Shaping a Minibinder Against a RelE/ParE Family Toxin

The target is a RelE/ParE family toxin from a type II toxin-antitoxin system of a Chloroflexia bacterium. Its binding site runs along a helix and spreads onto a neighboring strand and loops. The binder is a 68-residue miniprotein. None of these designs has been made or assayed, and all structures and binding effects are predictions.

Target sequence: MSARRIAVELSGAALRDVDGILLHTRRTWGKGQQTVYRAVIYQMLEMLSQHPLAGGPRDDLFPGCRGMQIEQHVIYYYQPNDTTIVVRRILHSRQDASAAVQDPGR

Starting binder: MTEEHKEFRRNMKKALRLVDEIEKNKGDPEKQKKLIKKLRSIRFKNPGTQGEVDNLAREYAEELKKAQ

The target helix offers nonpolar side chains at V36, V40, M44 and M47, with polar K31, Q33, R38 and Q43 among them, while Q69 and E71 lie alongside. The binder meets this surface mainly with its first and third helices. Each round makes one or more swaps in the parent, the best design so far, and is judged against it.

The first round combines binder swaps A15->W and E59->R. A15 grazes target V36, and E59 forms a salt bridge with target K31. Should both be made, predicted recognition of the target will deteriorate sharply. No reliable bound arrangement emerges. Tryptophan may be too bulky and arginine may repel K31, but this round cannot separate the two.

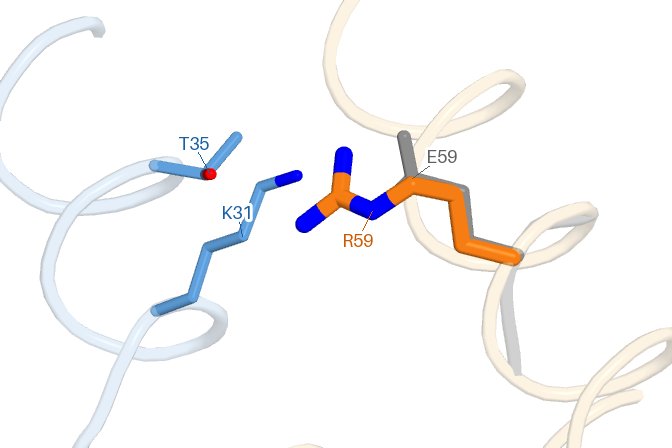
E59->R near target K31 and T35, with the variant overlaid on the parent's pose, the old side chain gray, the new one orange and target residues blue. Only one of the repeated predictions is pictured each time, with dashes for its possible hydrogen bonds; some don't hold up in repeat predictions, and the text doesn't count them.

Next comes H5->Q, at a first-helix histidine that rests on target M47. Where this swap is made, the binder's modelled affinity is roughly preserved. Glutamine rests on M47 too, so the contact does not seem to need a ring. The parent stays.

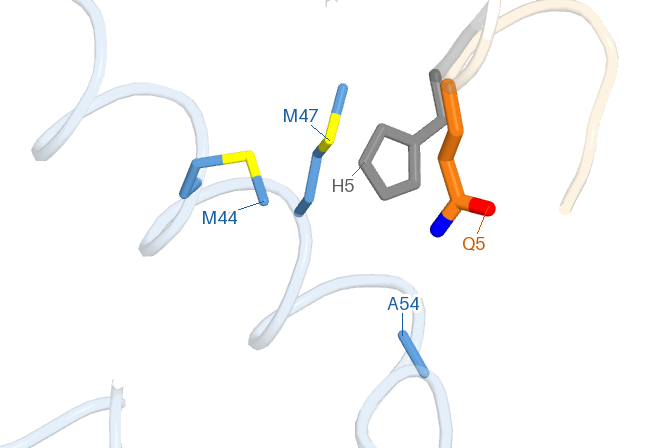
H5->Q beside target M44, M47 and A54.

The same histidine on target M47 is then changed by H5->M. This is likely a large improvement, and the variant becomes the parent. Methionine keeps M47 and reaches target A54, while binder T2 settles against target H51 and binder E4 against M47. A flexible, nonpolar chain probably suits this greasy patch better than polar histidine or glutamine.

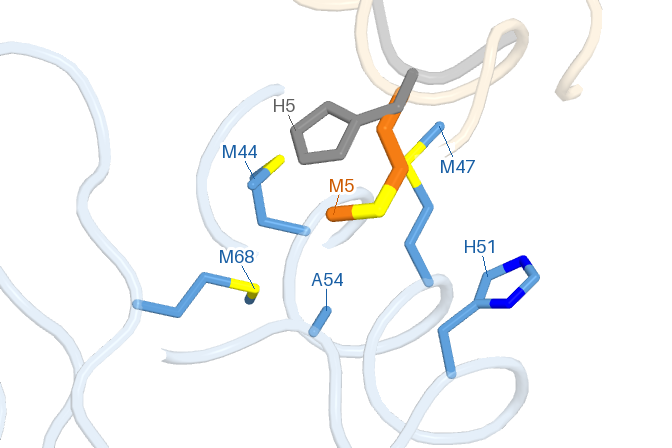
H5->M among target M44, M47, H51, A54 and M68.

Further along the first helix, M12->R replaces a methionine lying against target V40 and E71. As a result, much of the predicted affinity is lost. Arginine keeps both neighbors and forms a salt bridge with E71, but binder R9 loses its hydrogen bond to the target Q69 backbone, and binder L16 and T2 lose contacts. A long, charged chain beside V40 may disturb the fit by more than the salt bridge repays.

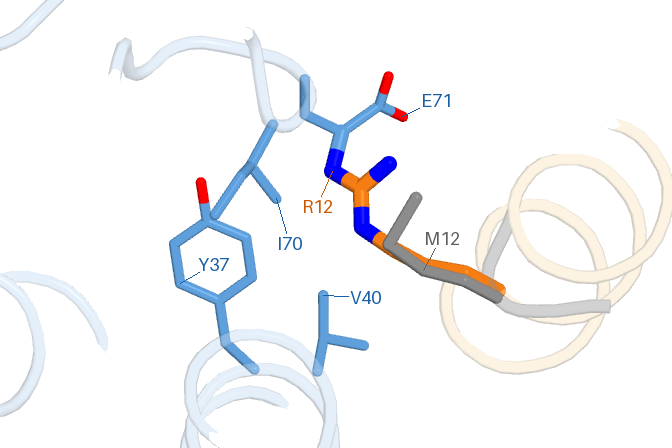
M12->R with target Y37, V40, I70 and E71.

M12->A instead trims that methionine, which touches target V40 and E71, to a methyl group. Should this swap be made, computed recognition will improve, so it is carried forward. Alanine retains only V40, and binder M5 now reaches target M68. Taken with the arginine result, this suggests a tight spot where a small residue lets the helix seat better.

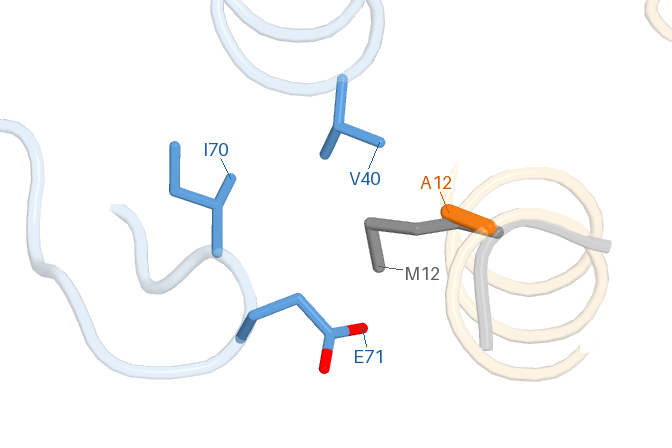
M12->A with target V40, I70 and E71.

The next round pairs M5->Y with L56->F. Binder M5 contacts target M47, H51, A54 and M68, while L56, in the third helix, lies on target G32. Where both are made, predicted affinity falls steeply. Tyrosine keeps M68, finds M44 and hydrogen-bonds to the Q69 backbone, but gives up M47, H51 and A54. Phenylalanine stays on G32, and binder T49 loses its hydrogen bond to target Q43. Either rigid ring could be the poor fit.

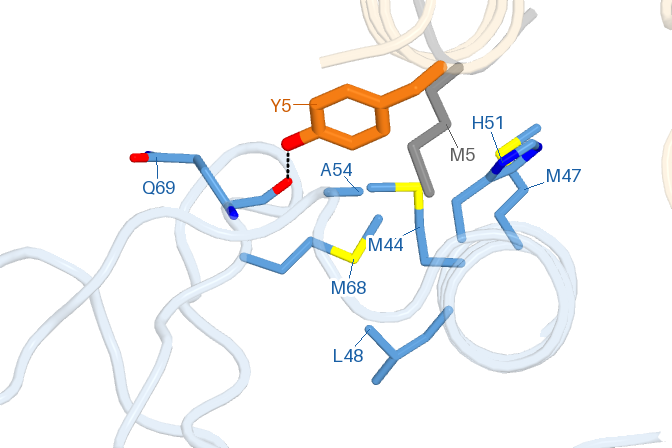
M5->Y among target M44, M47, H51, A54, M68 and Q69.

R58->E reverses the charge of a third-helix residue that has no lasting contact with the target. It is likely a wash for binding. Glutamate finds no partner either, which probably explains the indifference, and the parent is unchanged.

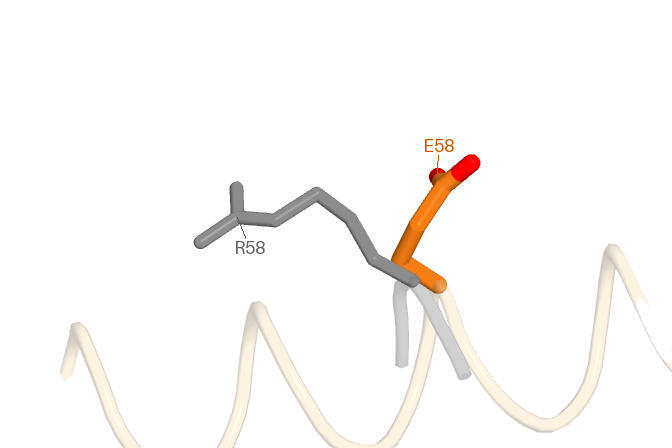
R58->E, with no target residue near enough to be drawn.

F8->Y adds a hydroxyl to the first-helix ring that nestles among target V40, Q43, M44 and M47. As a result, affinity is expected to be lost. Tyrosine holds Q43 and M47 but leaves V40 and M44. Burying a hydroxyl without a hydrogen-bond partner is costly, and this may push the ring off the nonpolar surface.

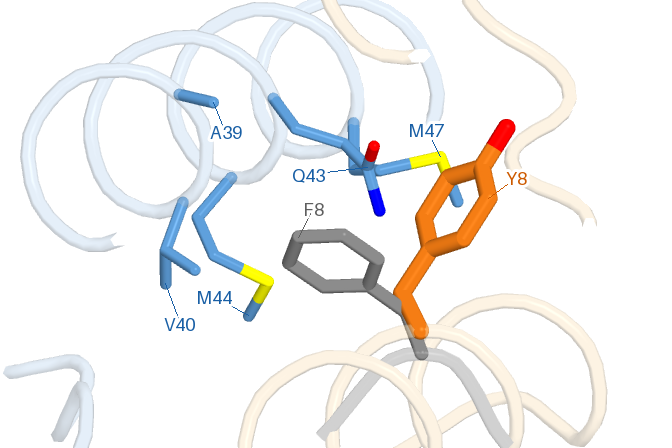
F8->Y against target V40, Q43, M44 and M47.

R9->E changes the neighboring arginine, which in this parent leans on target M44. Should it be made, predicted recognition will continue essentially unaltered. The glutamate sits near the like charge of target E71, yet no clear penalty follows. The contacts do not explain this tolerance, and R9 is retained.

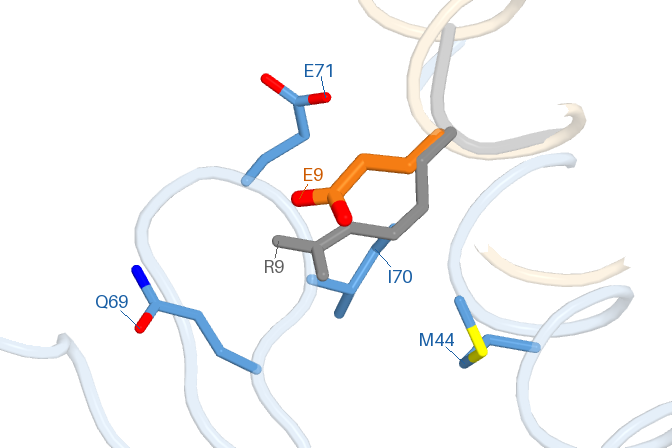
R9->E near target M44, Q69, I70 and E71.

Near the binder's N-terminus, T2->I replaces a threonine that touches target H51. Where this swap is made, modelled affinity is about preserved. Isoleucine makes no steady contact, and binder A12 loses its hold on target V40. The threonine's contact at the rim probably contributes little, and the parent stands.

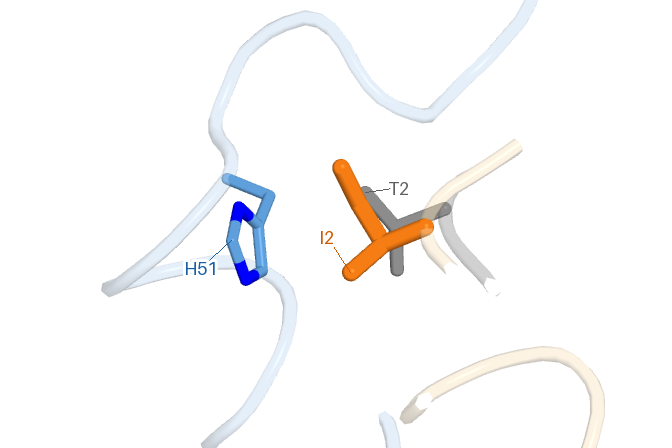
T2->I beside target H51.

Two third-helix swaps follow, T49->A and V53->L. T49 hydrogen-bonds to target Q43, whereas V53 has no consistent target contact. Together they are likely an improvement, and both enter the parent. A49 sits on target A39, and L53 brushes target V36. Binder F44 also gains A39, binder F8 gains target I70, and binder M5 shifts from target H51 and A54 toward M44. Target H51 loses binder T2 as well. Closer nonpolar packing may outweigh the lost hydrogen bond, though neither swap can be credited alone.

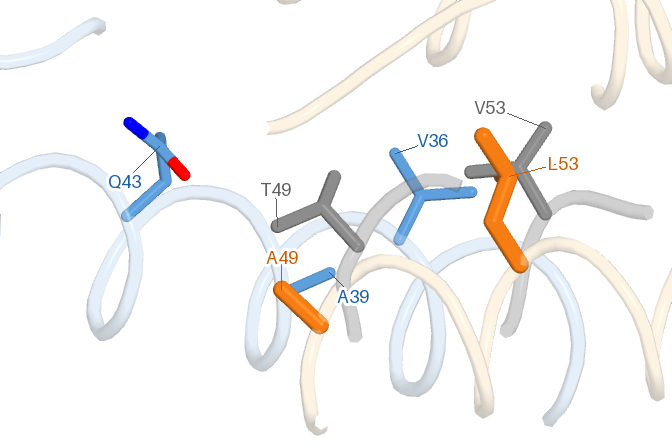
T49->A and V53->L facing target V36, A39 and Q43.

R9->M and L16->Y are then made together. Binder R9 now hydrogen-bonds to the target Q69 backbone. L16 lies on target V36, Y37 and E71, with a backbone hydrogen bond to Q33. As a result of the pair, a great deal of predicted affinity is lost. M9 has no stable partner. Y16 gains a hydrogen bond to E71 but loses Y37, and the binder's F8, A12 and K13 part from target I70, V40 and E71, respectively. Since position 9 tolerated glutamate earlier, crowding by tyrosine is the stronger suspect, though it is not tested alone.

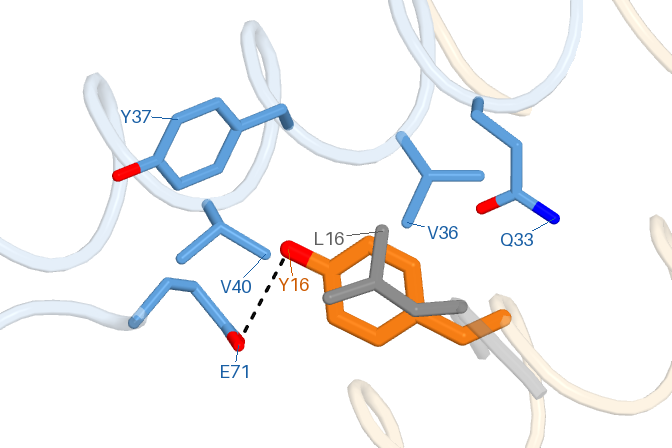
L16->Y among target Q33, V36, Y37, V40 and E71.

D20->S removes a charge from a first-helix residue that only skims target Q33. Should this swap be made, computed recognition will stay much the same. Serine skims Q33 in turn, suggesting a position too peripheral to matter much. The parent keeps its aspartate.

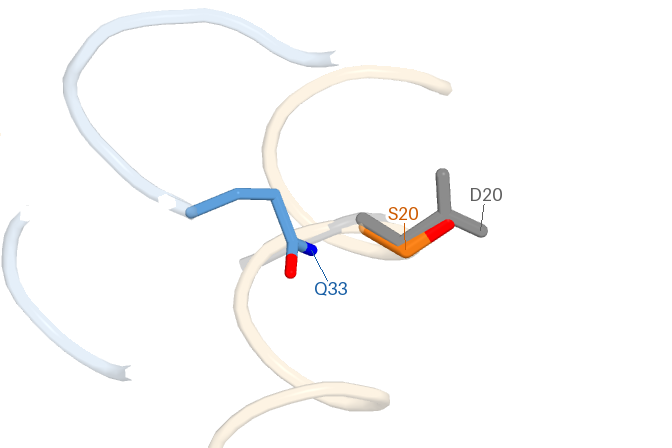
D20->S beside target Q33.

The next pair is F8->V and L56->F. Binder F8 spans target V40, Q43, M44, M47 and I70, and L56 covers target G32 and T35. Where both are made, predicted affinity drops heavily. Valine reaches only Q43 and M47, F56 keeps only G32, and binder N46 loses a hydrogen bond to target E46. Valine plausibly leaves a cavity, and it abandons V40 and M44 just as tyrosine did. However, L56->F has now appeared in two much weaker variants and may share the blame.

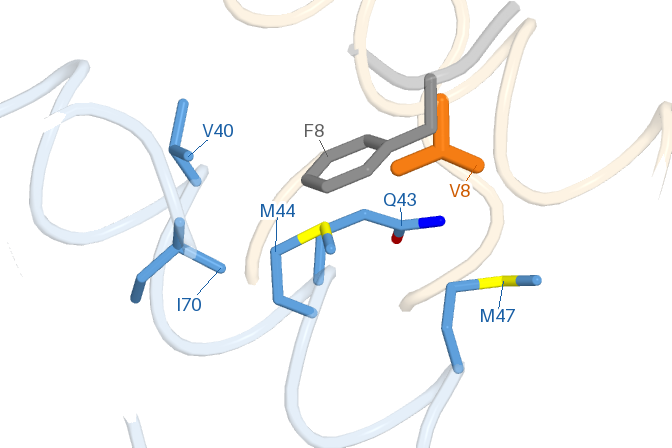
F8->V against target V40, Q43, M44, M47 and I70.

A12->W and A15->W enlarge two first-helix alanines, the former resting on target V40 and the latter just reaching target V36. The combination is likely a severe setback, and the binder finds no convincing way to sit on the target. There is probably no room for such large rings between the helices, which agrees with the earlier benefit of shrinking position 12.

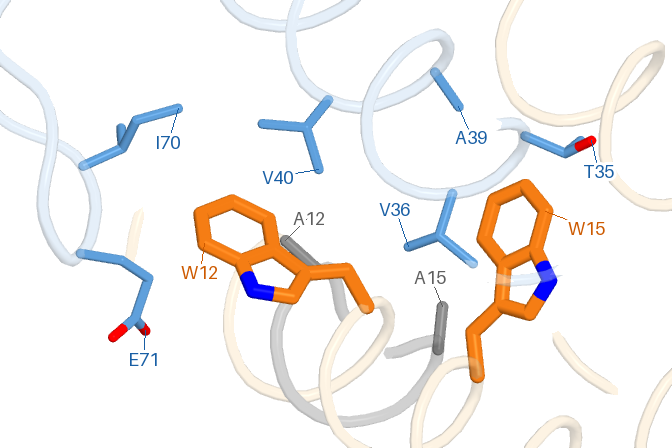
A12->W and A15->W near target V36, A39, V40 and E71.

E4->Q is next tried with A49->I. Binder E4 lies on target M47 and hydrogen-bonds to target H51, while A49 sits on target A39. As a result of these swaps, some modelled affinity is lost. Q4 keeps M47 but not the hydrogen bond. I49 touches A39 and Q43, yet the contacts from binder M5 to target M44, F8 to I70 and F44 to A39 disappear. These are the ones that arrived with A49 and L53, so isoleucine may prop the surfaces apart, although the change at position 4 could also matter.

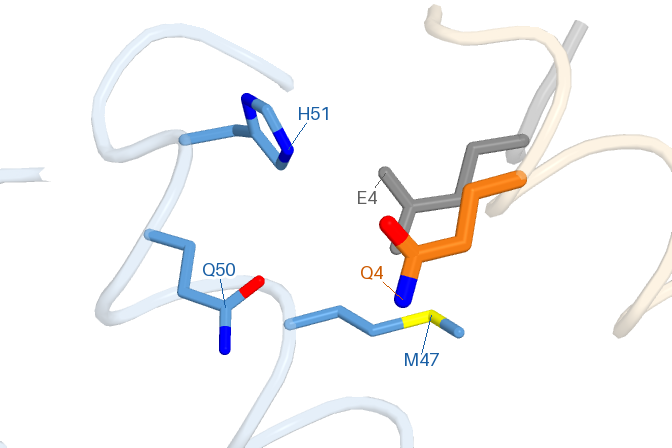
E4->Q near target M47, Q50 and H51.

E59->R now returns alone, in a parent whose E59 only grazes target K31. Should it be made, predicted recognition will continue largely unaltered, and the parent stays. Arginine lightly touches target T35 instead. This points to A15->W as the main trouble in the first round, with the caution that the parent has changed since then.

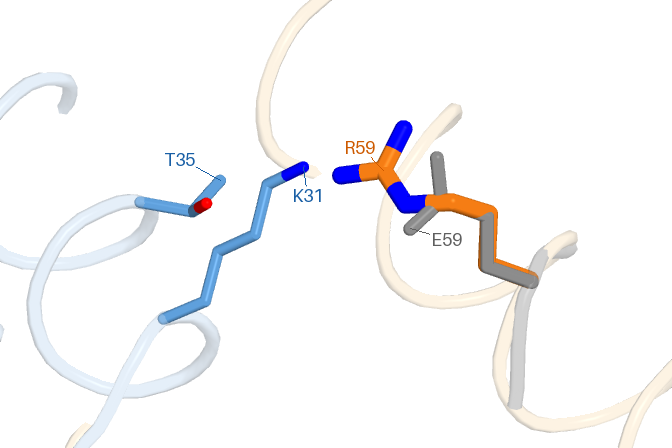
E59->R near target K31 and T35.

Another round combines M5->E and E52->N. Binder M5 lies on target M44 and M47, and E52 rests against target R38 in a salt bridge. Where both are made, computed affinity plunges, and no dependable complex is found. One swap puts a charge on a nonpolar patch and the other removes the countercharge for R38. Either could be responsible.

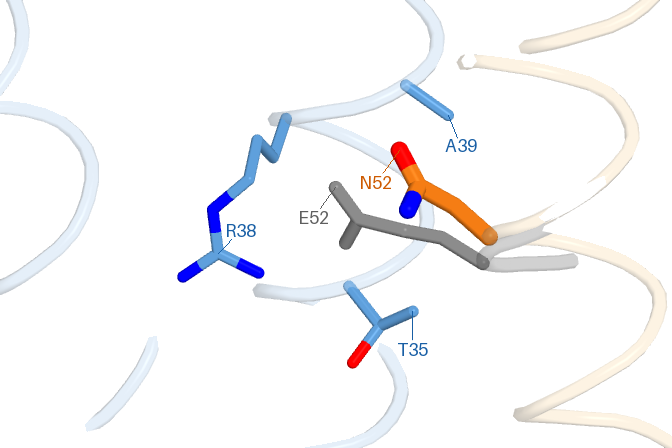
E52->N near target T35, R38 and A39, with the variant overlaid on the parent's pose.

The best design overall carries H5->M, M12->A, T49->A and V53->L. It is predicted to bind far better than the starting binder, and its interface is modelled with confidence.

Final binder: MTEEMKEFRRNAKKALRLVDEIEKNKGDPEKQKKLIKKLRSIRFKNPGAQGELDNLAREYAEELKKAQ

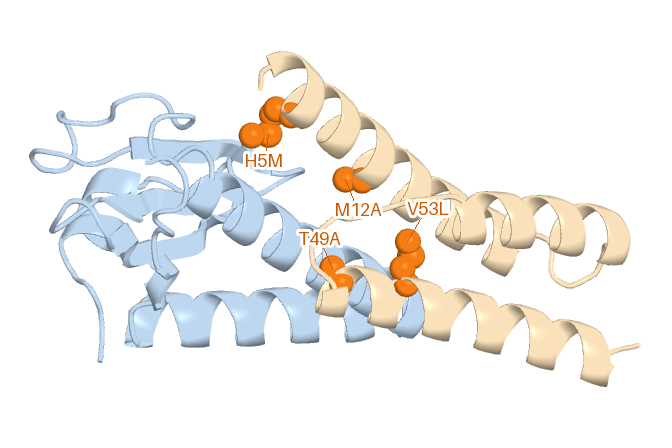
The final complex, with the target pale blue, the binder pale orange and side chains that differ from the start as orange spheres.

The predictions favor a binder that fits closely over this target's nonpolar stripe. They favor flexible methionine at binder position 5, against target M44 and M47, and phenylalanine at 8, spanning V40, M44, M47 and I70. Position 12 does best with alanine over V40, and position 15 probably needs to stay small. Alanine at 49, facing target A39, is favored in combination with leucine at 53. Leucines at 16 and 56 are the safer choices over target V36 and G32, though their aromatic replacements were only tried alongside other swaps.

Around this core, the best model pairs binder E52 with target R38, K13 with E71, E4 with H51 and N46 with E46, but none of these links was tested alone. Binder positions 2, 9, 20, 58 and 59 tolerate the single swaps tried. The predictions argue against bulk at 12 and 15, a hydroxyl on the ring at 8, and charge on the nonpolar stripe, and they do not reward a new salt bridge or hydrogen bond that comes at the expense of close packing.